Changing a nanobody against 6-phosphogluconolactonase, one residue at a time

The target is 6-phosphogluconolactonase from Chloroflexota.

Target sequence: MQNRHISVYSSLDTLSQAAARYVIQVAQEAIVSHGRFTFALSGGNTPKALFKLLAAEPYTSQIDWNLVDIFWSDERCVPPESEDSSYRLAMDTMLSKVPIPASQIHRMHAEEKDRDAASQAYTEEMRRVFGTSGTPAFDLILLGMGPEAHTASLFPHQPSLQERERLVMPVSVPKPPPARLTLTPPVLQAPRHVLFLVTGQDKAEAVKEVIEGARNPDEYPAQLVQPTQGDVTWLFDTAAASQLTHKA

Starting nanobody, numbered sequentially along the chain: QVQLQESGGGLVQTGGSLRLSCKASGRTSSIRVMAWSRQAPGKQREFVASIDVRSGAIYYSGSVKGRFTVSRDNAKETVYLQMNDLKPEDSAVYYCAALVKELIGGEPVGNVYWGRGTQVTVSS

Computed backbone of the complex, before any changes:
Amino acid sequence: MQNRHISVYSSLDTLSQAAARYVIQVAQEAIVSHGRFTFALSGGNTPKALFKLLAAEPYTSQIDWNLVDIFWSDERCVPPESEDSSYRLAMDTMLSKVPIPASQIHRMHAEEKDRDAASQAYTEEMRRVFGTSGTPAFDLILLGMGPEAHTASLFPHQPSLQERERLVMPVSVPKPPPARLTLTPPVLQAPRHVLFLVTGQDKAEAVKEVIEGARNPDEYPAQLVQPTQGDVTWLFDTAAASQLTHKA
Amino acid sequence: QVQLQESGGGLVQTGGSLRLSCKASGRTSSIRVMAWSRQAPGKQREFVASIDVRSGAIYYSGSVKGRFTVSRDNAKETVYLQMNDLKPEDSAVYYCAALVKELIGGEPVGNVYWGRGTQVTVSS
């Protein structure tokens, strides 16, 4: 059974308001269901508006931040102070402005020279926080998508698309900065909820292929994100959705 | 709307037992999770236990695991919390909660409904 929901908004602002309401509802569901909310963030400019909304009223008081654990879906291999860091983006727009305990912010240490060790350390951190020796099931993973249908740092024609054992791995991608750490397909297929935020005309062709096209995840990696016991919600602006034929 | 009514609270000595029940009424077919939380005076509400009504998955907080048991009677729309080996720190108002997921105008909407609570007091 396909648990996929698609909504199209006229602007980034209306899309971001809907995303904030969705995050609040998933957070409340998770806290009621098992006492905490595990939330993996993405980088990029699109989620910046969402992060600012979550850090402000009326949304910020609707989350019990003492019960939130923050992770990332990927990170650029740059210092955490860099303008390219997804950690810095989230800290500047949200996490420094809400009462989340610092111990519950689980940064990828992607700046470390030994990237395999950094990947393994993040795997151990996830397993420790989730209390499992298996694959963590995030309550919510936030993702974007590029014009080549990449998501996290899983790009077309890369060996990372075939990864089935590691939970976190270093990758070299064809976009600057090229060195990244990324959650892998097993982790991206395990969450209770995935939220995609995708805006812009440059995404329209990829959106058409990912949503309406034949399954070909080697060419369209976002197609790999099909949680086995969860759902996927796509929020588009009108430009990103402009080539869809079956969604108004 | 979902309405929740807790019962079974009371005064009990340390080491004793109580069984709480929570009956759901109204639009119960959309309930996905039934849960128990508790709140002691001056403290934040904390998670105690839950049961997913579709999968049967059960979760307990670490402070009650091994002492408390949650169960559900589907025919009666009732969830139970069997509390054994009670300790003074278990004293609190116990709240039943229901997570409901509905489609309103084609959009998935999740709401949490809370009962009024039932007092549990564990004396030394």

All structures and binding effects here are model predictions, so experiments could tell a different story.

Round 1 tries A57D in the binder's CDR2, and predicted affinity is essentially unchanged. Neither the alanine nor the aspartate makes a lasting contact with the target, so the new negative charge appears to have nothing to attract or repel. The starting design remains the incumbent, meaning the best design so far and the one each new change is made on.

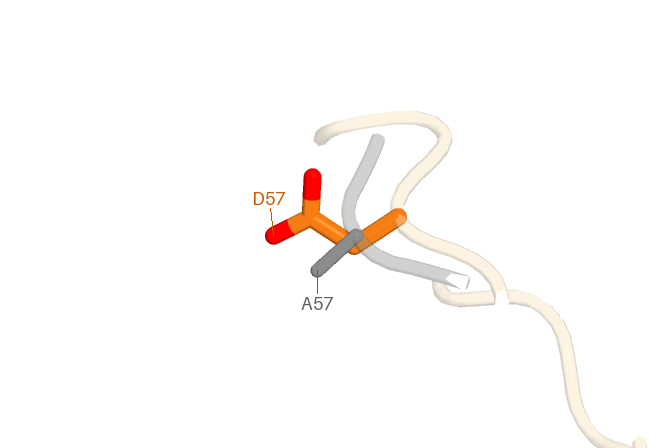
A57D has no target residue near enough to draw; in these close-ups the old side chain is gray, the new one orange and target residues blue. Here and below, any dashes link polar atoms that lie close in one sampled model; the text goes by what most predictions agree on, which may be fewer bonds.

Round 2 makes S50Q, also in CDR2, and predicted affinity is far lower. The binder's serine lies against target S33, at the end of a helix, and hydrogen bonds to its backbone. With glutamine, the model cannot place the binder reliably. Glutamine can form hydrogen bonds too, but its polar group sits much farther out, so it is probably too long for this spot. S50 stays.

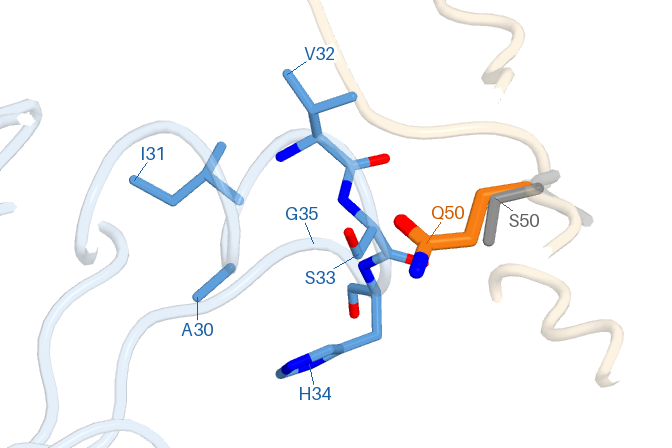
S50Q laid onto the incumbent's pose, with target A30, I31, V32, S33, H34 and G35.

In round 3, Y59F leaves predicted affinity about where it was. This CDR2 residue rests against target H34, in the loop after the helix, and phenylalanine does the same. That suggests the ring supplies the contact and the hydroxyl adds little. The incumbent keeps its tyrosine.

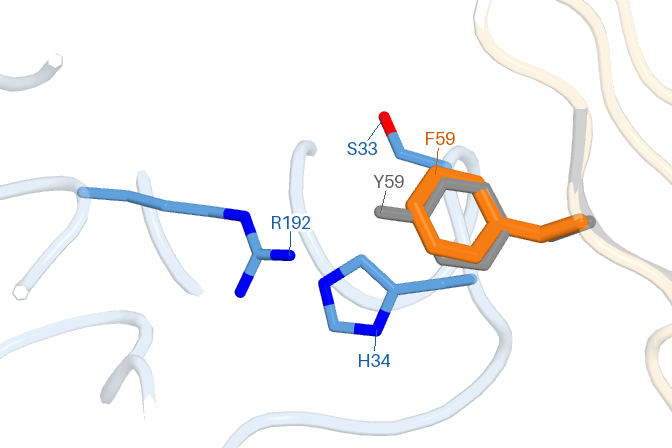
Y59F with target S33, H34 and R192.

Round 4 tests S50L, which gives a much lower predicted affinity. Leucine has no hydroxyl to replace the bond to the backbone of target S33, and again no dependable binding pose emerges. A polar and a nonpolar replacement have now both done badly, and both are larger than serine. The likely lesson is that this position needs a small side chain with a short hydrogen bond, although these variants cannot separate size from bonding. The change is dropped.

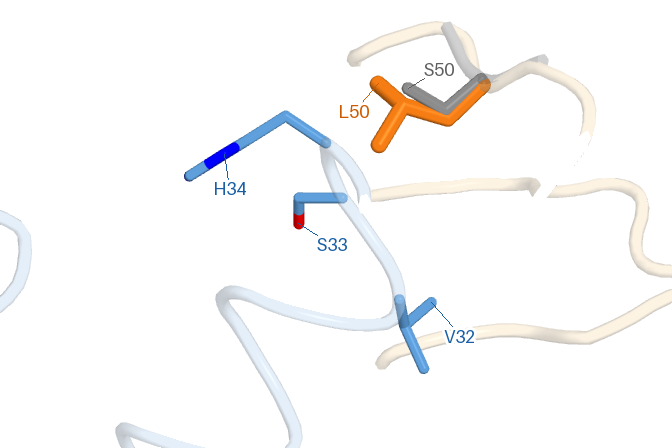
S50L superimposed on the incumbent's pose, beside target V32, S33 and H34.

Round 5 moves to CDR3 with L99N, and predicted affinity is far lower. Leucine lies against E29 on the target helix, while the asparagine variant has no pose the model trusts. Glutamate is charged at its tip but has a hydrocarbon stem, and target V32 is nearby. A polar amide is plausibly a poor cover for that surface, as it gives up contact with water for little return. The incumbent is unchanged.

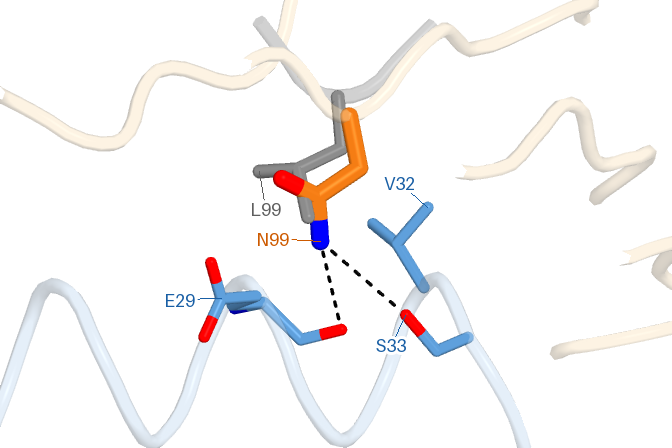
L99N with target E29, V32 and S33.

With L99F in round 6, predicted affinity is higher. Phenylalanine keeps the contact with target E29 and extends it to Q28 and V32, spanning a turn of the helix. Elsewhere, binder V33 gains contact with target V32, while binder K101 loses its salt bridge to E29 and binder P108 leaves target H5. The broader nonpolar contact seems to outweigh those losses, which also fits the asparagine result. The F99 design becomes the incumbent.

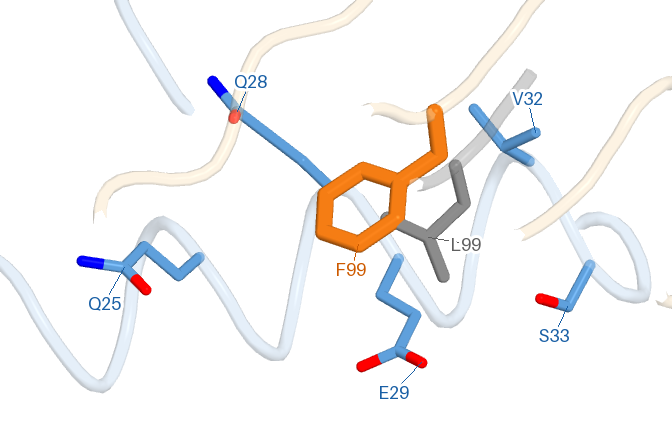
L99F with target Q25, Q28, E29, V32 and S33.

Round 7 brings G110L in CDR3, and predicted affinity is about the same. Glycine only grazes target Q25 and Q28. Leucine contacts Q25, V26 and E29 and hydrogen bonds to Q25 through the backbone, but the binder shifts its pose. Binder R32 now forms a hydrogen bond with target H193 and a salt bridge with D231, and binder S55 meets target Q229. Meanwhile binder V33 loses target V32, and binder V112 loses both Q28 and V32. This looks like one set of contacts traded for another at no net gain, and the change is not kept.

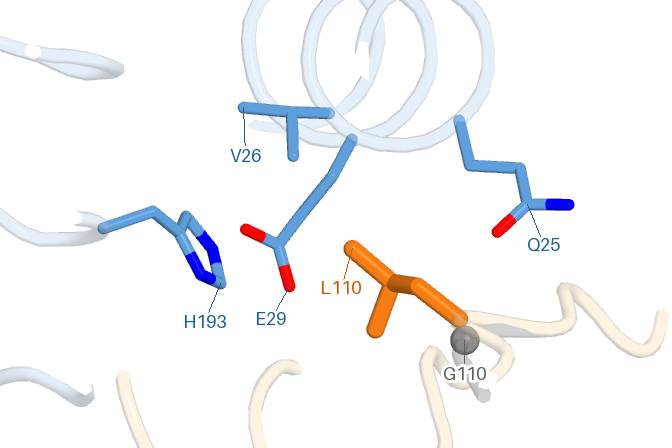
G110L with the old binder laid onto the new pose, showing target Q25, V26, E29 and H193.

Round 8 is V109G, and predicted affinity comes out lower. Both valine and glycine at this CDR3 position merely brush target Q25. Binder E107 picks up hydrogen bonds to target H5, S7 and Y9, while binder F99 loses touch with Q28. The contacts at 109 itself do not explain the result. Glycine may loosen the loop and let it drift, in which case the new hydrogen bonds do not cover the cost. V109 stays.

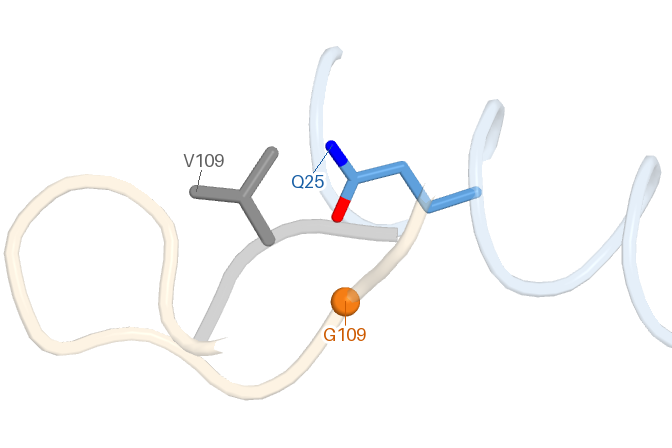
V109G near target Q25, with the old binder superimposed on the new pose.

For G110N in round 9, predicted affinity is much lower. Asparagine lies against target Q25 but makes no hydrogen bond, and binder V112 loses its contact with Q28. An amide held at the interface without a partner could be costly, though these modest contact changes do not fully account for so large a drop. The incumbent keeps its glycine.

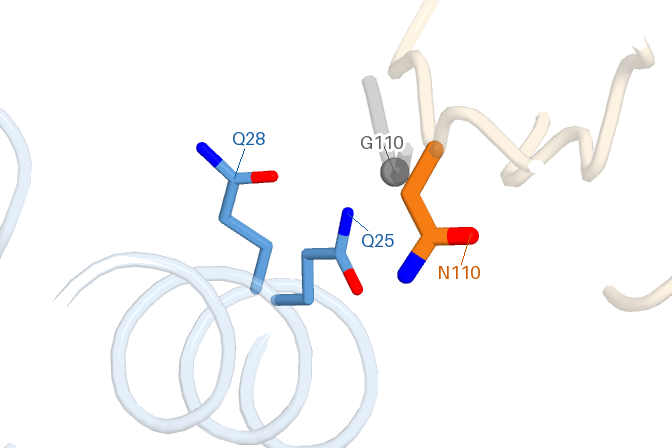
G110N with target Q25 and Q28.

Round 10 puts in G110F, and predicted affinity is lower. The ring sits against target Q25, and Q44 in the binder's framework gains a contact with N66 in a target loop. Added contact evidently is not enough here. The ring may be awkward to accommodate, but the contacts show no clear cause. The change is set aside.

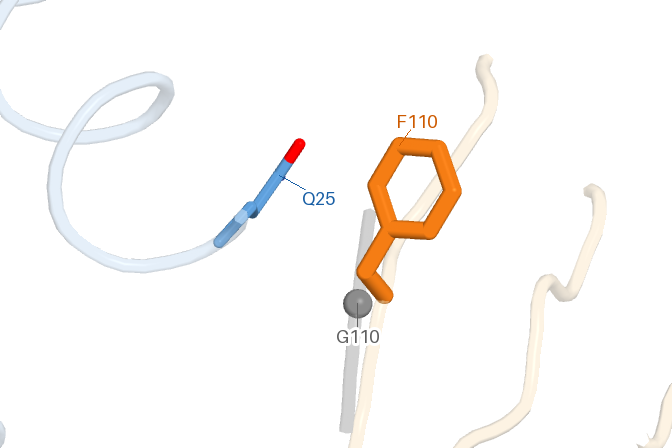
G110F beside target Q25.

In round 11 the change is G110S, and predicted affinity is far higher. Where glycine hardly reached the helix, serine lies against target Q25 and hydrogen bonds to Q28. Leucine, asparagine and phenylalanine all reach Q25 too, but none makes that bond to Q28. The best reading is that a short hydroxyl is the right length to meet the glutamine's amide without disturbing neighboring contacts. The new incumbent carries L99F+G110S.

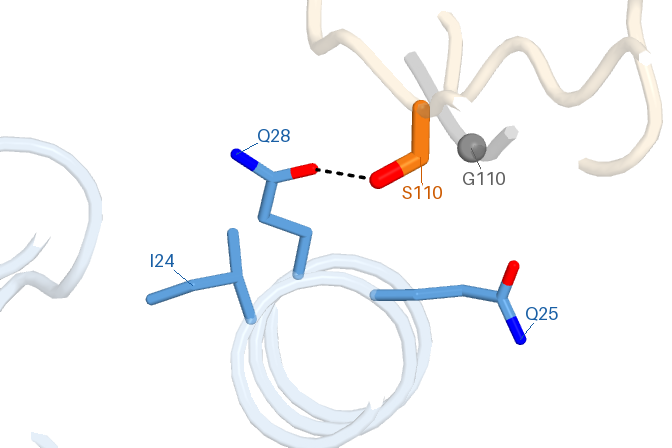
G110S with target I24, Q25 and Q28.

Round 12 tries V112T in CDR3, with a far lower predicted affinity. Valine touches both Q28 and V32 on the target, whereas threonine retains only V32. The two side chains have nearly the same shape, with a hydroxyl in place of a methyl group. That points to polarity as the problem, since the hydroxyl gains no hydrogen bond to the target and sits beside a hydrophobic residue. V112 stays.

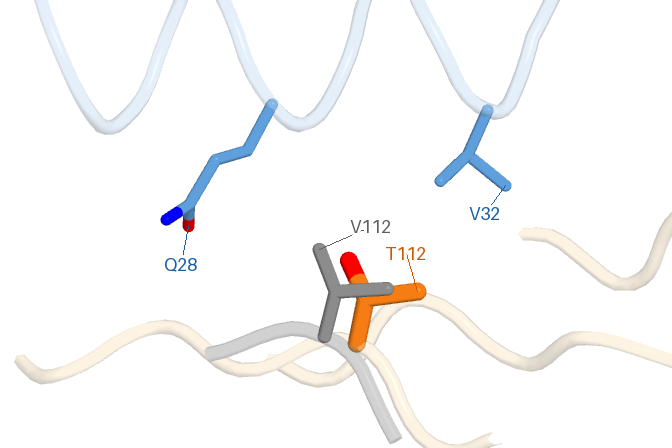
V112T with target Q28 and V32.

Round 13 makes K101L in CDR3, and predicted affinity is higher. Lysine's salt bridge to target E29 disappeared in round 6, and in the incumbent it simply lies against Q25. Leucine keeps that contact, so the contacts alone do not explain the gain. A reasonable inference is that leucine offers similar hydrocarbon surface with less flexibility and no charge to hold at the interface. The incumbent now carries L99F+K101L+G110S.

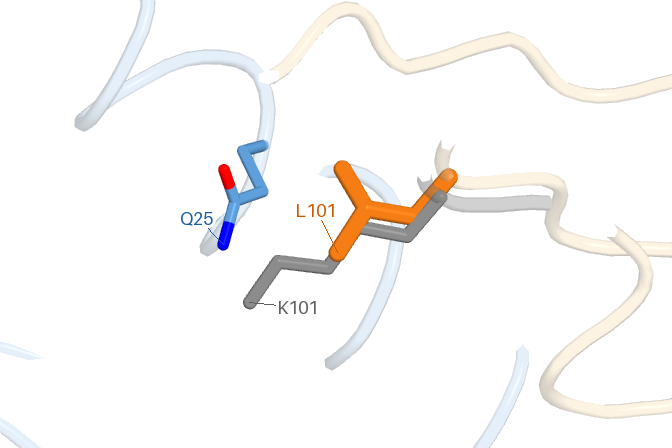
K101L beside target Q25.

With S110L in round 14, predicted affinity is far lower. Serine's hydrogen bond to target Q28 is impossible for leucine, and the model no longer settles on a credible pose. Leucine roughly matched glycine in round 7, but that was in a shifted pose and with lysine at 101. Here it competes against serine, and the result supports the value of a small hydroxyl at this site. S110 is retained.

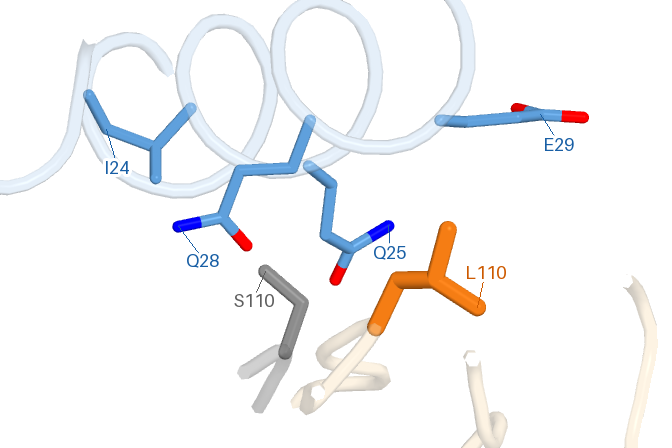
S110L with target I24, Q25, Q28 and E29.

Round 15 tests V112L, and predicted affinity is lower. Leucine keeps the contact with target V32 but loses Q28, as threonine did, though the penalty is smaller. Staying hydrophobic seems to help, while valine's compact, branched shape appears better suited to touching both residues. The change is not adopted.

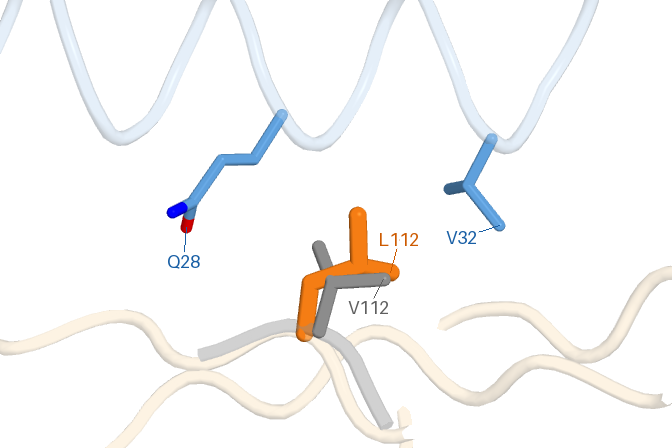
V112L with target Q28 and V32.

The best design overall is the round 13 incumbent, L99F+K101L+G110S. Its predicted affinity is far higher than the starting nanobody's, and its interface is modelled with confidence.

Final sequence: QVQLQESGGGLVQTGGSLRLSCKASGRTSSIRVMAWSRQAPGKQREFVASIDVRSGAIYYSGSVKGRFTVSRDNAKETVYLQMNDLKPEDSAVYYCAAFVLELIGGEPVSNVYWGRGTQVTVSS

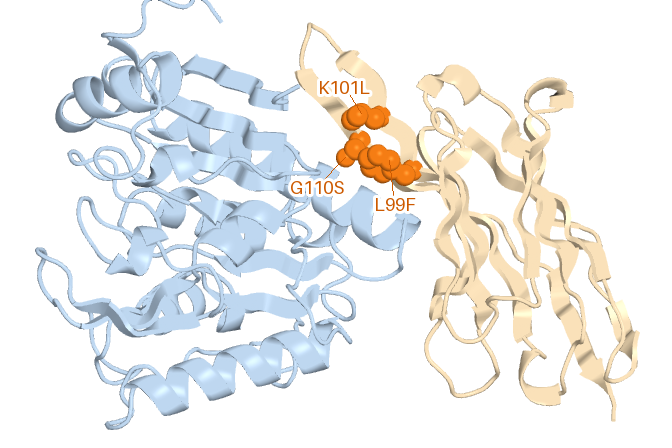
The whole final complex, with the target pale blue, the binder pale orange and the side chains that differ from the start as orange spheres.

The predictions favor a binder that covers the target helix from Q25 to S33 and continues onto the loop at H34 and G35. Around target V32 they favor nonpolar side chains: a broad aromatic at binder 99 spanning Q28, E29 and V32, and a compact valine at 112 touching Q28 and V32. Beside target Q25, leucine at 101 does better than a lysine that has lost its salt bridge. Small hydroxyls are preferred at binder 50, bonding to the backbone of target S33, and at 110, bonding to Q28. Either aromatic ring tested at binder 59 serves against target H34.

Binder V33 and A35 also contact target V32, framework F47 covers target S33 through G35, and binder E107 forms a salt bridge with target R21 in the final model, but none of these binder positions was varied. The predictions argue against side chains larger than serine at 50 and 110, polar replacements at 99 and 112, a longer side chain at 112, and glycine at 109. They also caution against judging a change by its new contacts alone, since several variants gain contacts without gaining predicted affinity.